Student: A phenylalanine near the N-terminus of our target, bacterial thioredoxin 1, is surrounded by nanobody side chains in the starting design.

The target sequence is: MAFEPDQTPPTRDELDKTTGTVVVQFGTGWCGYCNRFAPIFERLVKQYPDVQPIWVEDGPGRVLGRTFKVKLWPTLVFLKDGKVVTQLVRPTEAEAAAAFAEITS

The starting nanobody, numbered sequentially along its chain, is: EVQLQASGGGFVQPGGSLRLSCAASGATGYIYLMGWFRQAPGKEREFVSAIRAVLAGSHYYADSVKGRFTISRDNSKNTVYLQMNSLRAEDTATYYCAWLLRSFSGRRSDYWGQGTQVTVSS

Predicted structure:
């Protein structure tokens, strides 16, 4: 690996200082729910090019998910200008699509 | 497939400057980090600098280069730069760029460019 795992996620402070619209997906590569959600997420990200997607590996010793109280994967956190607008736990396609539409309206 | 092309190396006297460039083509997924590593003969490859490709573009430096090297990016050209000032003999190495990408399923992929030689000698 080129980069250490703890150098890849943004800090909470970086997220709080963003401008525009961001969606953060917390997950892990071995999670079945995350893998099933991936094609849904891909379609929505492509449909809403103004929303900046950030994927964050979560698990033991990983602190960023704790700052959003993430307990299950995937969890999507939608931010606008650094503020959380909505947070979805294991969303359906309809729930995710509604959140993408809301944050870009 | 992502391909990285590093350039800008050369021969320079101590105290001189060089600017390295690394251009990417064929990128897919999220680009997370872009950075530079170096390897001197007989030594392990070591981290030099990185910049986050998204958000505020936070940047990171190894202690040995802080204050002398500056990393920057040009997203319109898919290019990362390393401005190296106040070069020393111990900066002599092959410099490699590296990019960290993730797929939409979260799978991590690291890509390496071909090295560019930097030689600092009087």
């Amino acid at each position: 690996m080129a980069f250490e795992p703890d150098q890849t996620p943004p800090t909470r402070d970086e997220l709080d200082k963003t401008t525009g619209t961001v969606v953060v997906q917390f997950g892990t590569g071995w999670c079945g729910y995350c893998n099933r959600f991936a094609p849904i997420f891909e379609r929505l990200v492509k449909q809403y090019p103004d929303v900046q997607p950030i994927w964050v590996e979560d698990g033991p010793g990983r602190v960023l998910g704790r700052t959003f109280k993430v307990k299950l994967w995937p969890t999507l956190v939608f931010l606008k200008d650094g503020k959380v607008v909505t947070q979805l736990v294991r969303p359906t396609e309809a729930e995710a699509a509604a959140a993408f539409a809301e944050i870009t309206s | 497939e992502v391909q990285l092309q590093a350039s800008g190396g050369g021969f320079v006297q101590p105290g001189g400057s060089l600017r390295l460039s690394c251009a990417a083509s064929g990128a897919t997924g999220y680009i997370y980090l872009m950075g530079w590593f170096r390897q001197a003969p007989g030594k392990e490859r070591e981290f030099v600098s990185a910049i986050r490709a998204v958000l505020a573009g936070s940047h990171y430096y190894a202690d040995s280069v802080k204050g002398r090297f500056t990393i920057s990016r040009d997203n319109s050209k898919n290019t990362v730069y390393l401005q190296m000032n106040s070069l020393r003999a111990e900066d002599t190495a092959t410099y490699y760029c590296a990019w960290l990408l993730r797929s939409f399923s979260g799978r991590r992929s690291d890509y390496w460019g071909q090295g560019t030689q930097v030689t600092v000698s009087s």

What holds them together?

Tutor: Every structure and binding outcome here is computed, not measured. That phenylalanine, target F3, lies against binder L33, F37, A50, A98 and L100. In CDR2, binder R52 forms a salt bridge with target E14, and L55 rests on target P10, L15 and I54. In CDR3, binder F104 covers the target helix at F41, E42 and V45.

Student: With that design as the reference, what does Y30→L + L101→I do?

Tutor: Predicted affinity is higher, and this variant becomes the reference. In CDR1, Y30 lies against target F41, P53 and W55, while the smaller leucine keeps only P53. Position 101 in CDR3 has no lasting target contact with either side chain. The contacts do not explain the gain, and neither change can be credited alone.

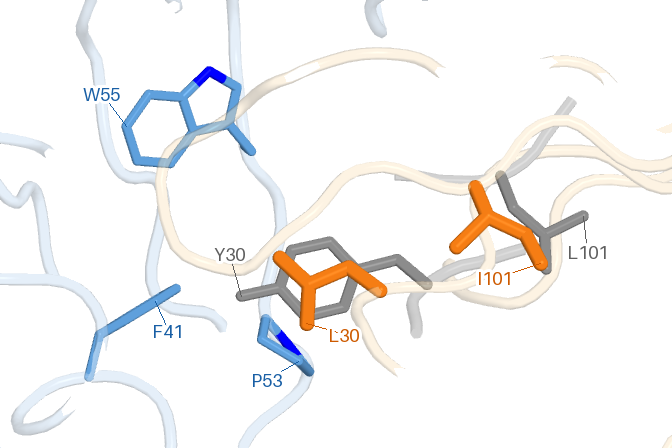
Binder Y30→L + L101→I near target F41, P53 and W55, with old side chains gray, new ones orange and target residues blue. The close-ups each come from a single predicted structure, whose polar contacts are dashed; the text follows the consensus of the predictions, so the two can differ.

Student: What about A98→L?

Tutor: It ranks about the same, so A98 stays. This CDR3 alanine touches target F3, whereas leucine finds no stable partner. Binder F47 and Y60 pick up F3 as F37 lets go of it, so the rearrangement may simply trade one set of contacts for another.

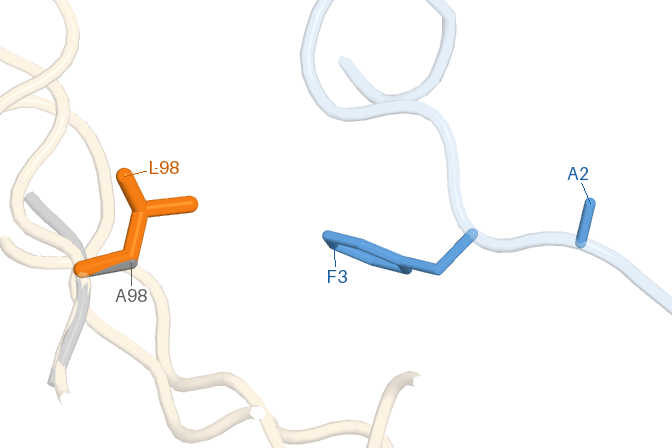
Binder A98→L beside target A2 and F3.

Student: And L55→Y + G106→P?

Tutor: The calculation strongly disfavors it. In the reference, L55 fits against target P10, T18 and I54 and makes a backbone hydrogen bond to Q52, while G106 in CDR3 grazes target W55. The variant cannot be placed reliably, so its contacts are unknown. Tyrosine may be too bulky, or proline may restrict the loop.

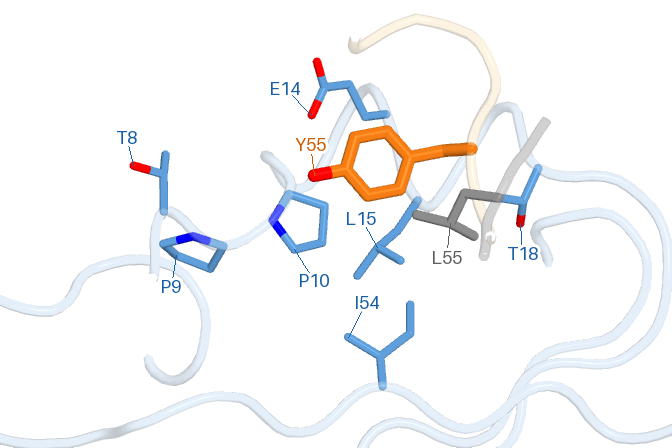
Binder L55→Y with target P10, E14, L15, T18, I54 and their neighbors.

Student: How does L55→Y + F104→S fare?

Tutor: It ranks far worse, again without a dependable binding arrangement. Serine removes the ring that covers target A38, F41, E42 and V45, which plausibly costs nonpolar packing. Tyrosine at 55 is common to this variant and the previous one, making it suspect, though neither isolates it.

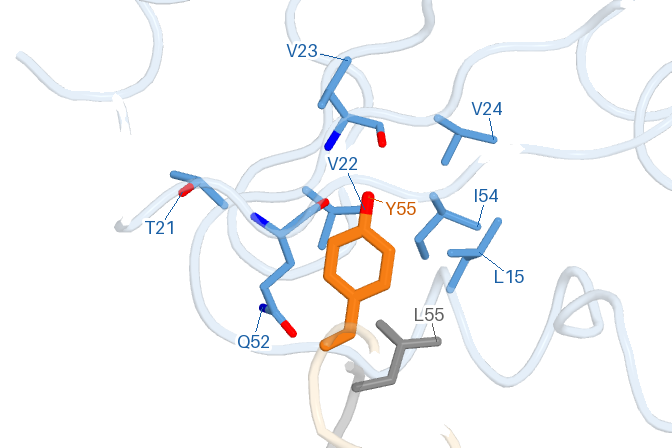
Binder L55→Y, overlaid on the reference pose, near target L15, V22, Q52 and I54.

Student: What happens with Y32→N?

Tutor: It is predicted to improve binding, and N32 is carried forward. The CDR1 tyrosine lies on target I54 and W55 and hydrogen-bonds to the W55 backbone. Asparagine only brushes those residues and target T8. The gain belongs to this single change, although the thinner contacts do not explain it. Perhaps a smaller side chain lets the neighboring loops settle better.

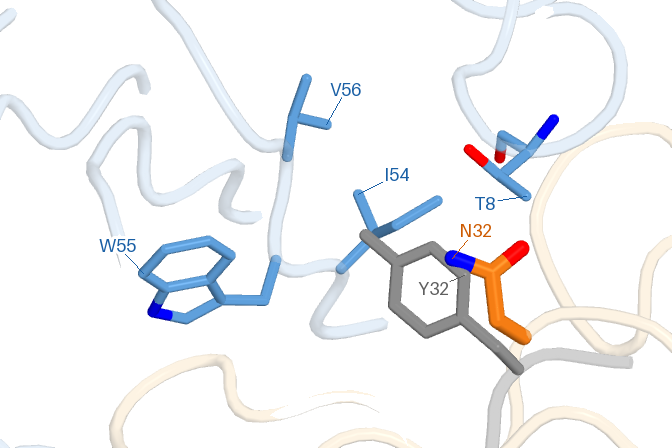
Binder Y32→N among target T8, I54, W55 and V56.

Student: What of S58→R + R102→F?

Tutor: The calculation favors the pair, and both join the reference. In CDR2, serine's hydrogen bond to target E14 gives way to arginine's salt bridge and packing there. In CDR3, phenylalanine keeps the contact that R102 has with target W55 and adds T8. Binder L30 also reaches W55, and N32 settles against T8. Charge pairing and aromatic packing are both plausible contributors, but their shares cannot be separated.

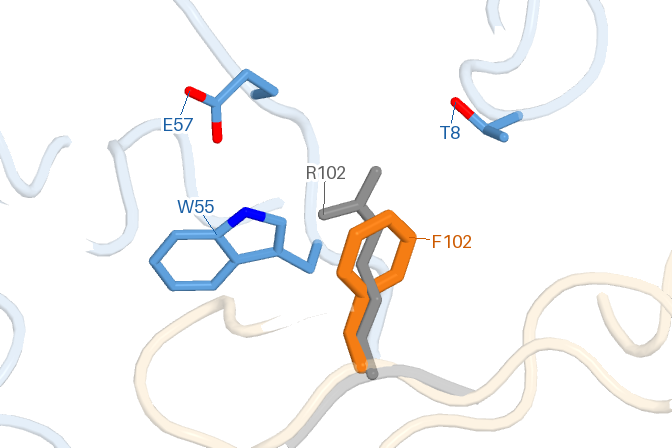
Binder R102→F beside target T8, W55 and E57.

Student: Suppose the changes are R52→E + F104→M.

Tutor: Predicted affinity is much lower. R52 hydrogen-bonds to the backbone of target Q7, T8 and P9, leans on P10 and pairs with E14. Glutamate hardly reaches Q7 and T8. It cannot donate those hydrogen bonds and carries the same charge as E14, which probably matters. Methionine at 104 keeps most of the helix contact but loses target V45, and binder N32 loses its hold on T8.

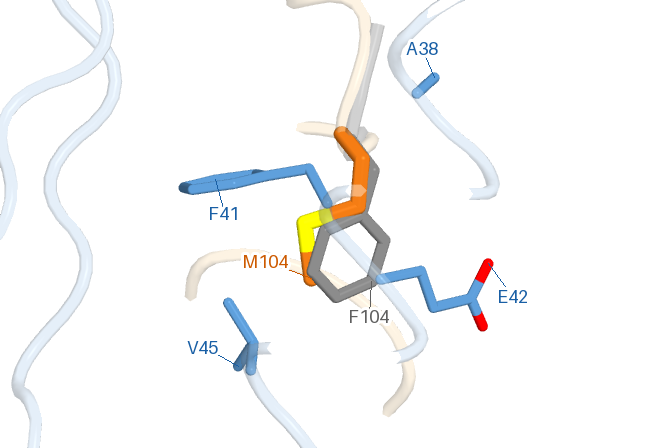
Binder F104→M against target A38, F41, E42 and V45.

Student: And F102→Q + G106→Y?

Tutor: By the model, this variant is far less likely to bind. Glutamine keeps target W55 but loses T8. Tyrosine meets target Q7, whereas glycine only skims G29, W55 and E57. The nanobody takes a different pose, suggesting that the original fit depends on the ring at 102, the small residue at 106, or both.

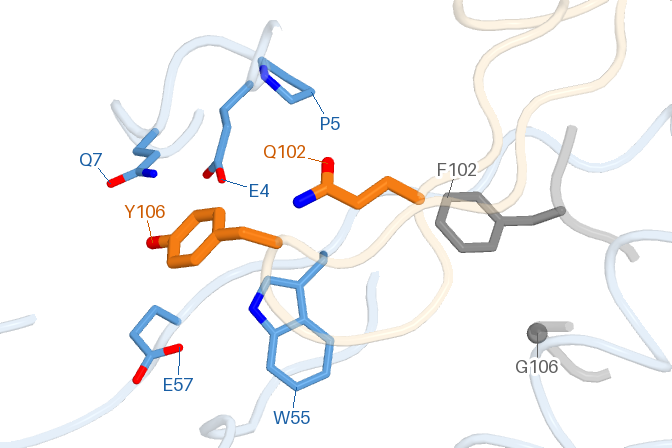
Binder F102→Q + G106→Y, with the reference laid onto the variant's pose, near target P5, Q7, W55 and E57.

Student: What does S105→T + D110→S give?

Tutor: Predicted affinity is essentially unchanged, and the reference stands. In CDR3, S105 touches target N35, while D110 lies against target A2 and hydrogen-bonds to its backbone. Both replacements make only glancing contact. Other contacts come and go, and gains such as a hydrogen bond from binder R108 to target T8 may offset the losses.

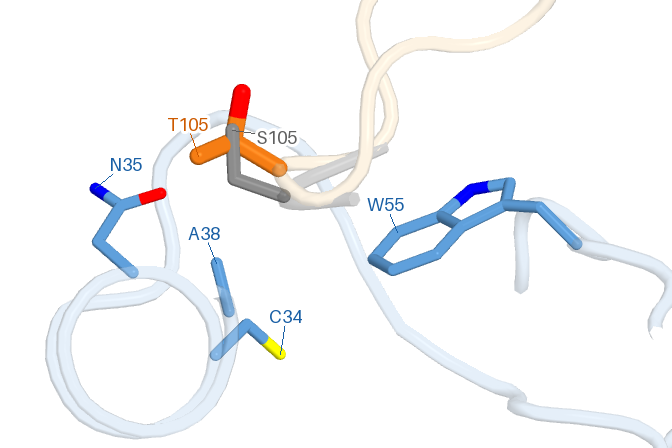
Binder S105→T near target C34, N35, A38 and W55.

Student: How about R52→L + F102→L?

Tutor: That pair is predicted to impair binding severely. Leucine at 52 touches target T8 but supplies neither the backbone hydrogen bonds nor the E14 salt bridge. Leucine at 102 retains target W55 and gives up T8. Binder R58 gains a hydrogen bond to the target P9 backbone, apparently too little to compensate. A nonpolar side chain seems a poor substitute for R52, although position 102 may share the cost.

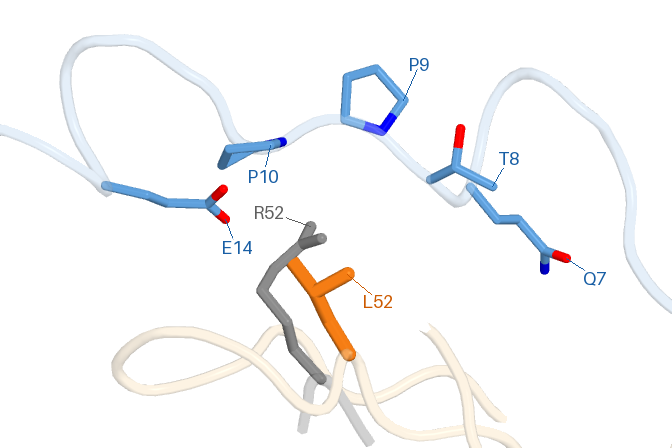
Binder R52→L beside target Q7, T8, P9, P10 and E14.

Student: What is the result of A98→Y?

Tutor: It ranks worse. Tyrosine contacts target P5 in place of F3. New contacts appear, including a salt bridge from binder R108 to target D6, but binder N32 loses target T8 and L33 loses Q7. Since leucine is tolerated here, extra size is not always harmful. The longer, rigid ring may displace the target's N-terminal segment.

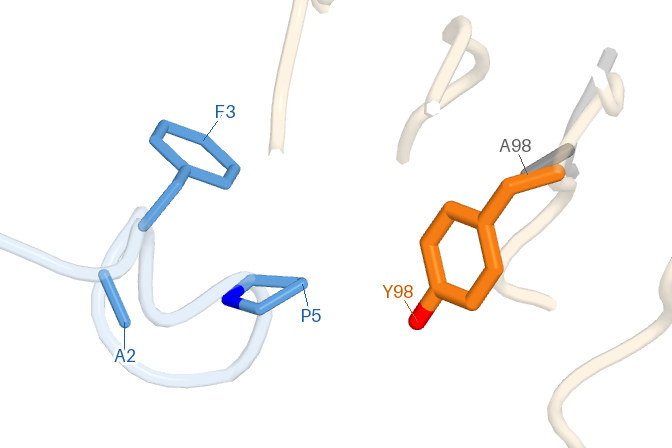
Binder A98→Y near target A2, F3 and P5.

Student: And G106→D + R108→I?

Tutor: The variant is heavily disfavored by the calculation, which yields no trustworthy pose. In the reference, R108 of CDR3 rests on target M1 and hydrogen-bonds to the F3 backbone, a bond the isoleucine side chain cannot make. Aspartate at 106 would put negative charge near target E57 and reduce the loop's flexibility. Either explanation is only an inference.

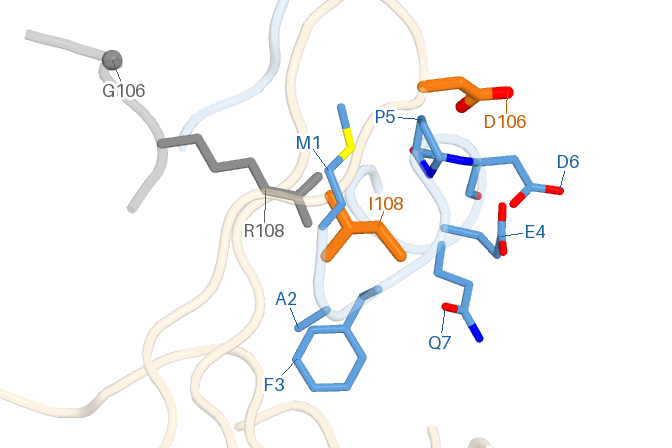
Binder G106→D + R108→I, overlaid on the reference pose, along target M1 through Q7.

Student: Where does F104→Y + D110→T land?

Tutor: It ranks about level with the reference and is not adopted. Tyrosine covers the same target A38, F41, E42 and V45 as phenylalanine, so this helix seems to accept either ring. Threonine at 110 exchanges the hold on target A2 for contact with F3. Binder R108 loses its M1 and F3 contacts too, which suggests those are dispensable.

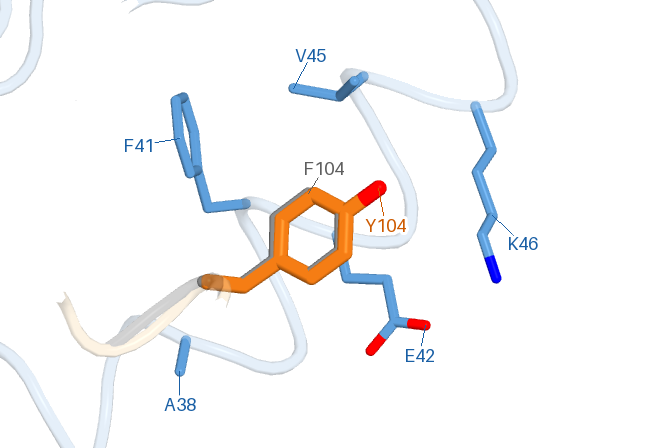
Binder F104→Y against target A38, F41, E42, V45 and K46.

Student: What follows from L55→E + F102→E?

Tutor: Binding becomes much less likely, by the model. L55 in this reference nestles among target P10, L15, T18, V22 and I54, and F102 lies on target T8 and W55. Neither glutamate maintains a contact, and the pose shifts. Burying charge against these largely nonpolar surfaces probably costs too much lost hydration.

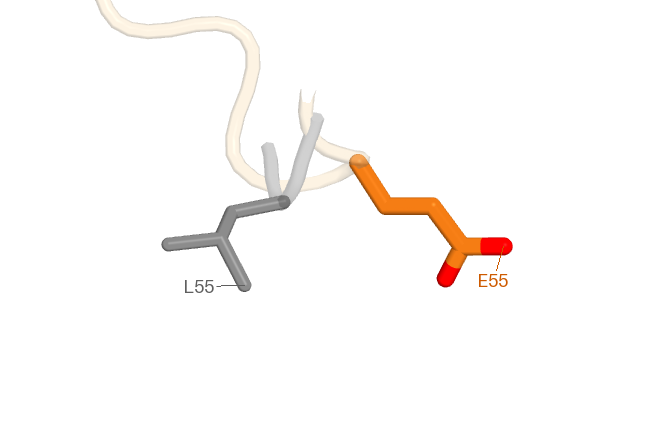
Binder L55→E, with the reference laid onto the variant's pose.

Student: What about R108→W + D110→M?

Tutor: Predicted affinity is lower. Tryptophan sits on target E4 and P5 instead of M1 and F3, and methionine touches F3 instead of A2. Both original hydrogen bonds to the backbone disappear, but they also do so in the neutral variant containing D110→T. The more telling losses may be farther along, where binder N32 releases target T8 and L33 releases Q7.

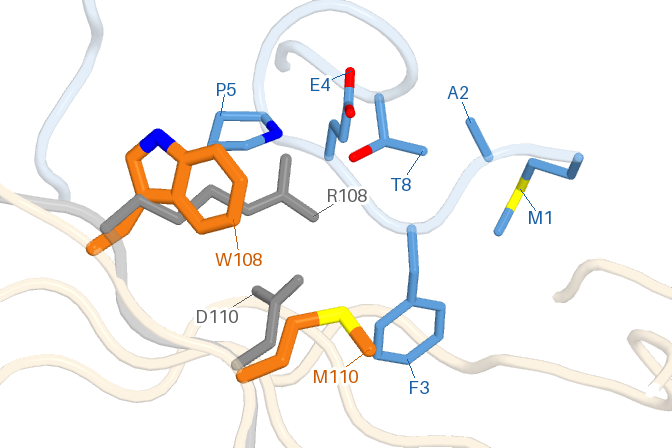
Binder R108→W + D110→M near target M1 through P5 and T8.

Student: And D110→V by itself?

Tutor: The calculation shows no real preference, so D110 remains. Valine lies against target A2 and F3 without aspartate's hydrogen bond, and binder R108 again lets go of M1 and F3. This single change indicates that position 110 does not need a negative charge, perhaps because nonpolar contact serves about as well.

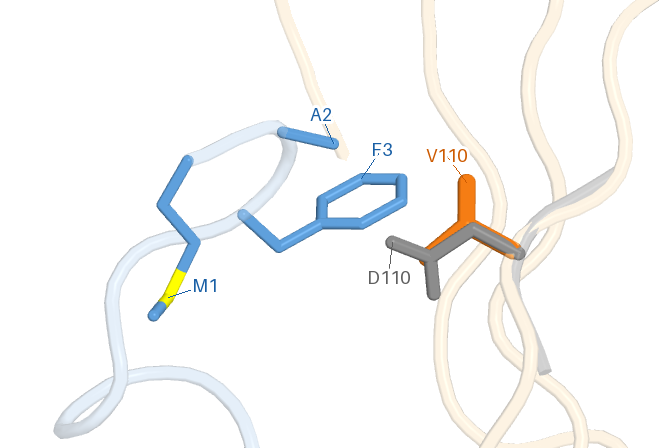
Binder D110→V beside target M1, A2 and F3.

Student: How does L30→K + R52→N compare?

Tutor: It ranks far worse. L30 contacts target P53 and W55, while lysine only grazes W55. Asparagine at 52 hydrogen-bonds to target D6, abandoning arginine's network from Q7 to E14. The pose shifts, with binder N32 and L33 also moving to D6. Asparagine is polar but probably too short to span that site, and it has no charge to pair with E14. Lysine may add its own penalty.

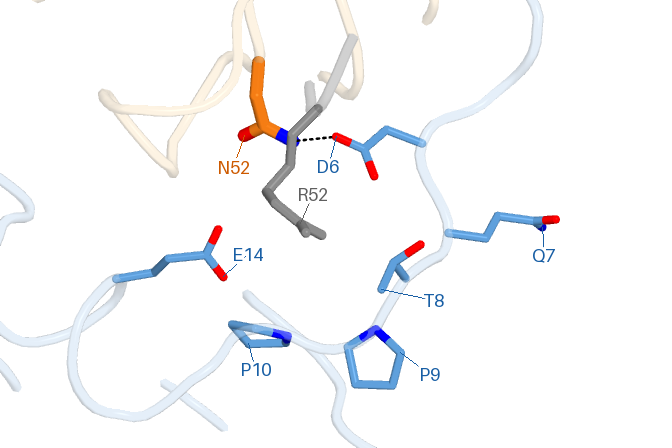
Binder R52→N with target D6 through P10 and E14.

Student: What does M34→I + V54→N do?

Tutor: It is predicted to impair binding. Position 34 in CDR1 scarcely meets target F3 either way, and asparagine at 54 in CDR2 retains valine's contacts with target Q52 and I54, so the direct contacts explain little. Elsewhere, binder L30 loses target W55 and N32 loses T8, despite gains for binder Y60 and L100. A polar amide may suit the target strand less well, or isoleucine may alter how CDR1 is supported.

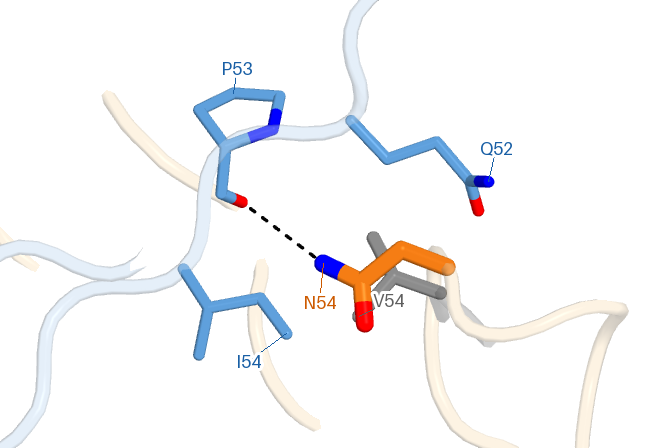
Binder V54→N beside target Q52, P53 and I54.

Student: Which design comes out best overall?

Tutor: The one carrying Y30→L + Y32→N + S58→R + L101→I + R102→F. It ranks far better than the start, and its interface is predicted with confidence.

Its sequence is: EVQLQASGGGFVQPGGSLRLSCAASGATGLINLMGWFRQAPGKEREFVSAIRAVLAGRHYYADSVKGRFTISRDNSKNTVYLQMNSLRAEDTATYYCAWLIFSFSGRRSDYWGQGTQVTVSS

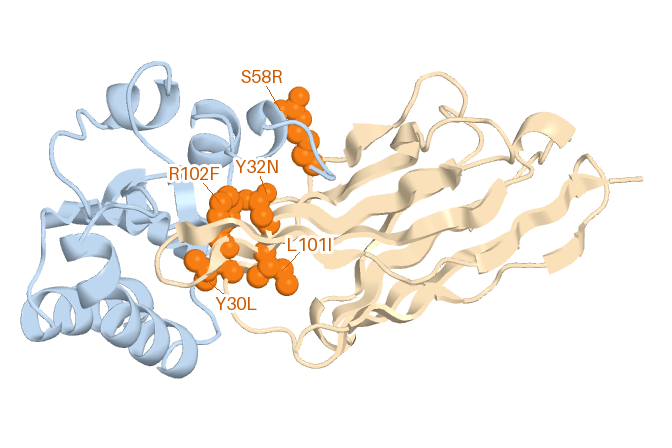
The whole final complex, with the target pale blue, the binder pale orange and side chains that differ from the start as orange spheres.

Student: So what does this target want from a binder?

Tutor: The predictions favor a long, positively charged hydrogen-bond donor at binder 52, where arginine links the target's Q7 to P9 backbone with E14, supported by R58. Around it they favor nonpolar packing: leucine at 55 against target P10, L15, V22 and I54, phenylalanine at 102 against target T8 and W55, and phenylalanine or tyrosine at 104 against the helix around target F41. These preferences come from paired changes, so each is less certain than the overall pattern.

Single changes favor asparagine over tyrosine at binder 32, near target T8, and alanine over tyrosine at 98, within the nonpolar cluster around target F3. Binder 110 is comparatively permissive.

The predictions argue against replacing R52, putting acidic residues at 55 and 102, or enlarging 55 to tyrosine. They also suggest keeping glycine at 106, since every variant replacing it ranks far worse, though always alongside another change.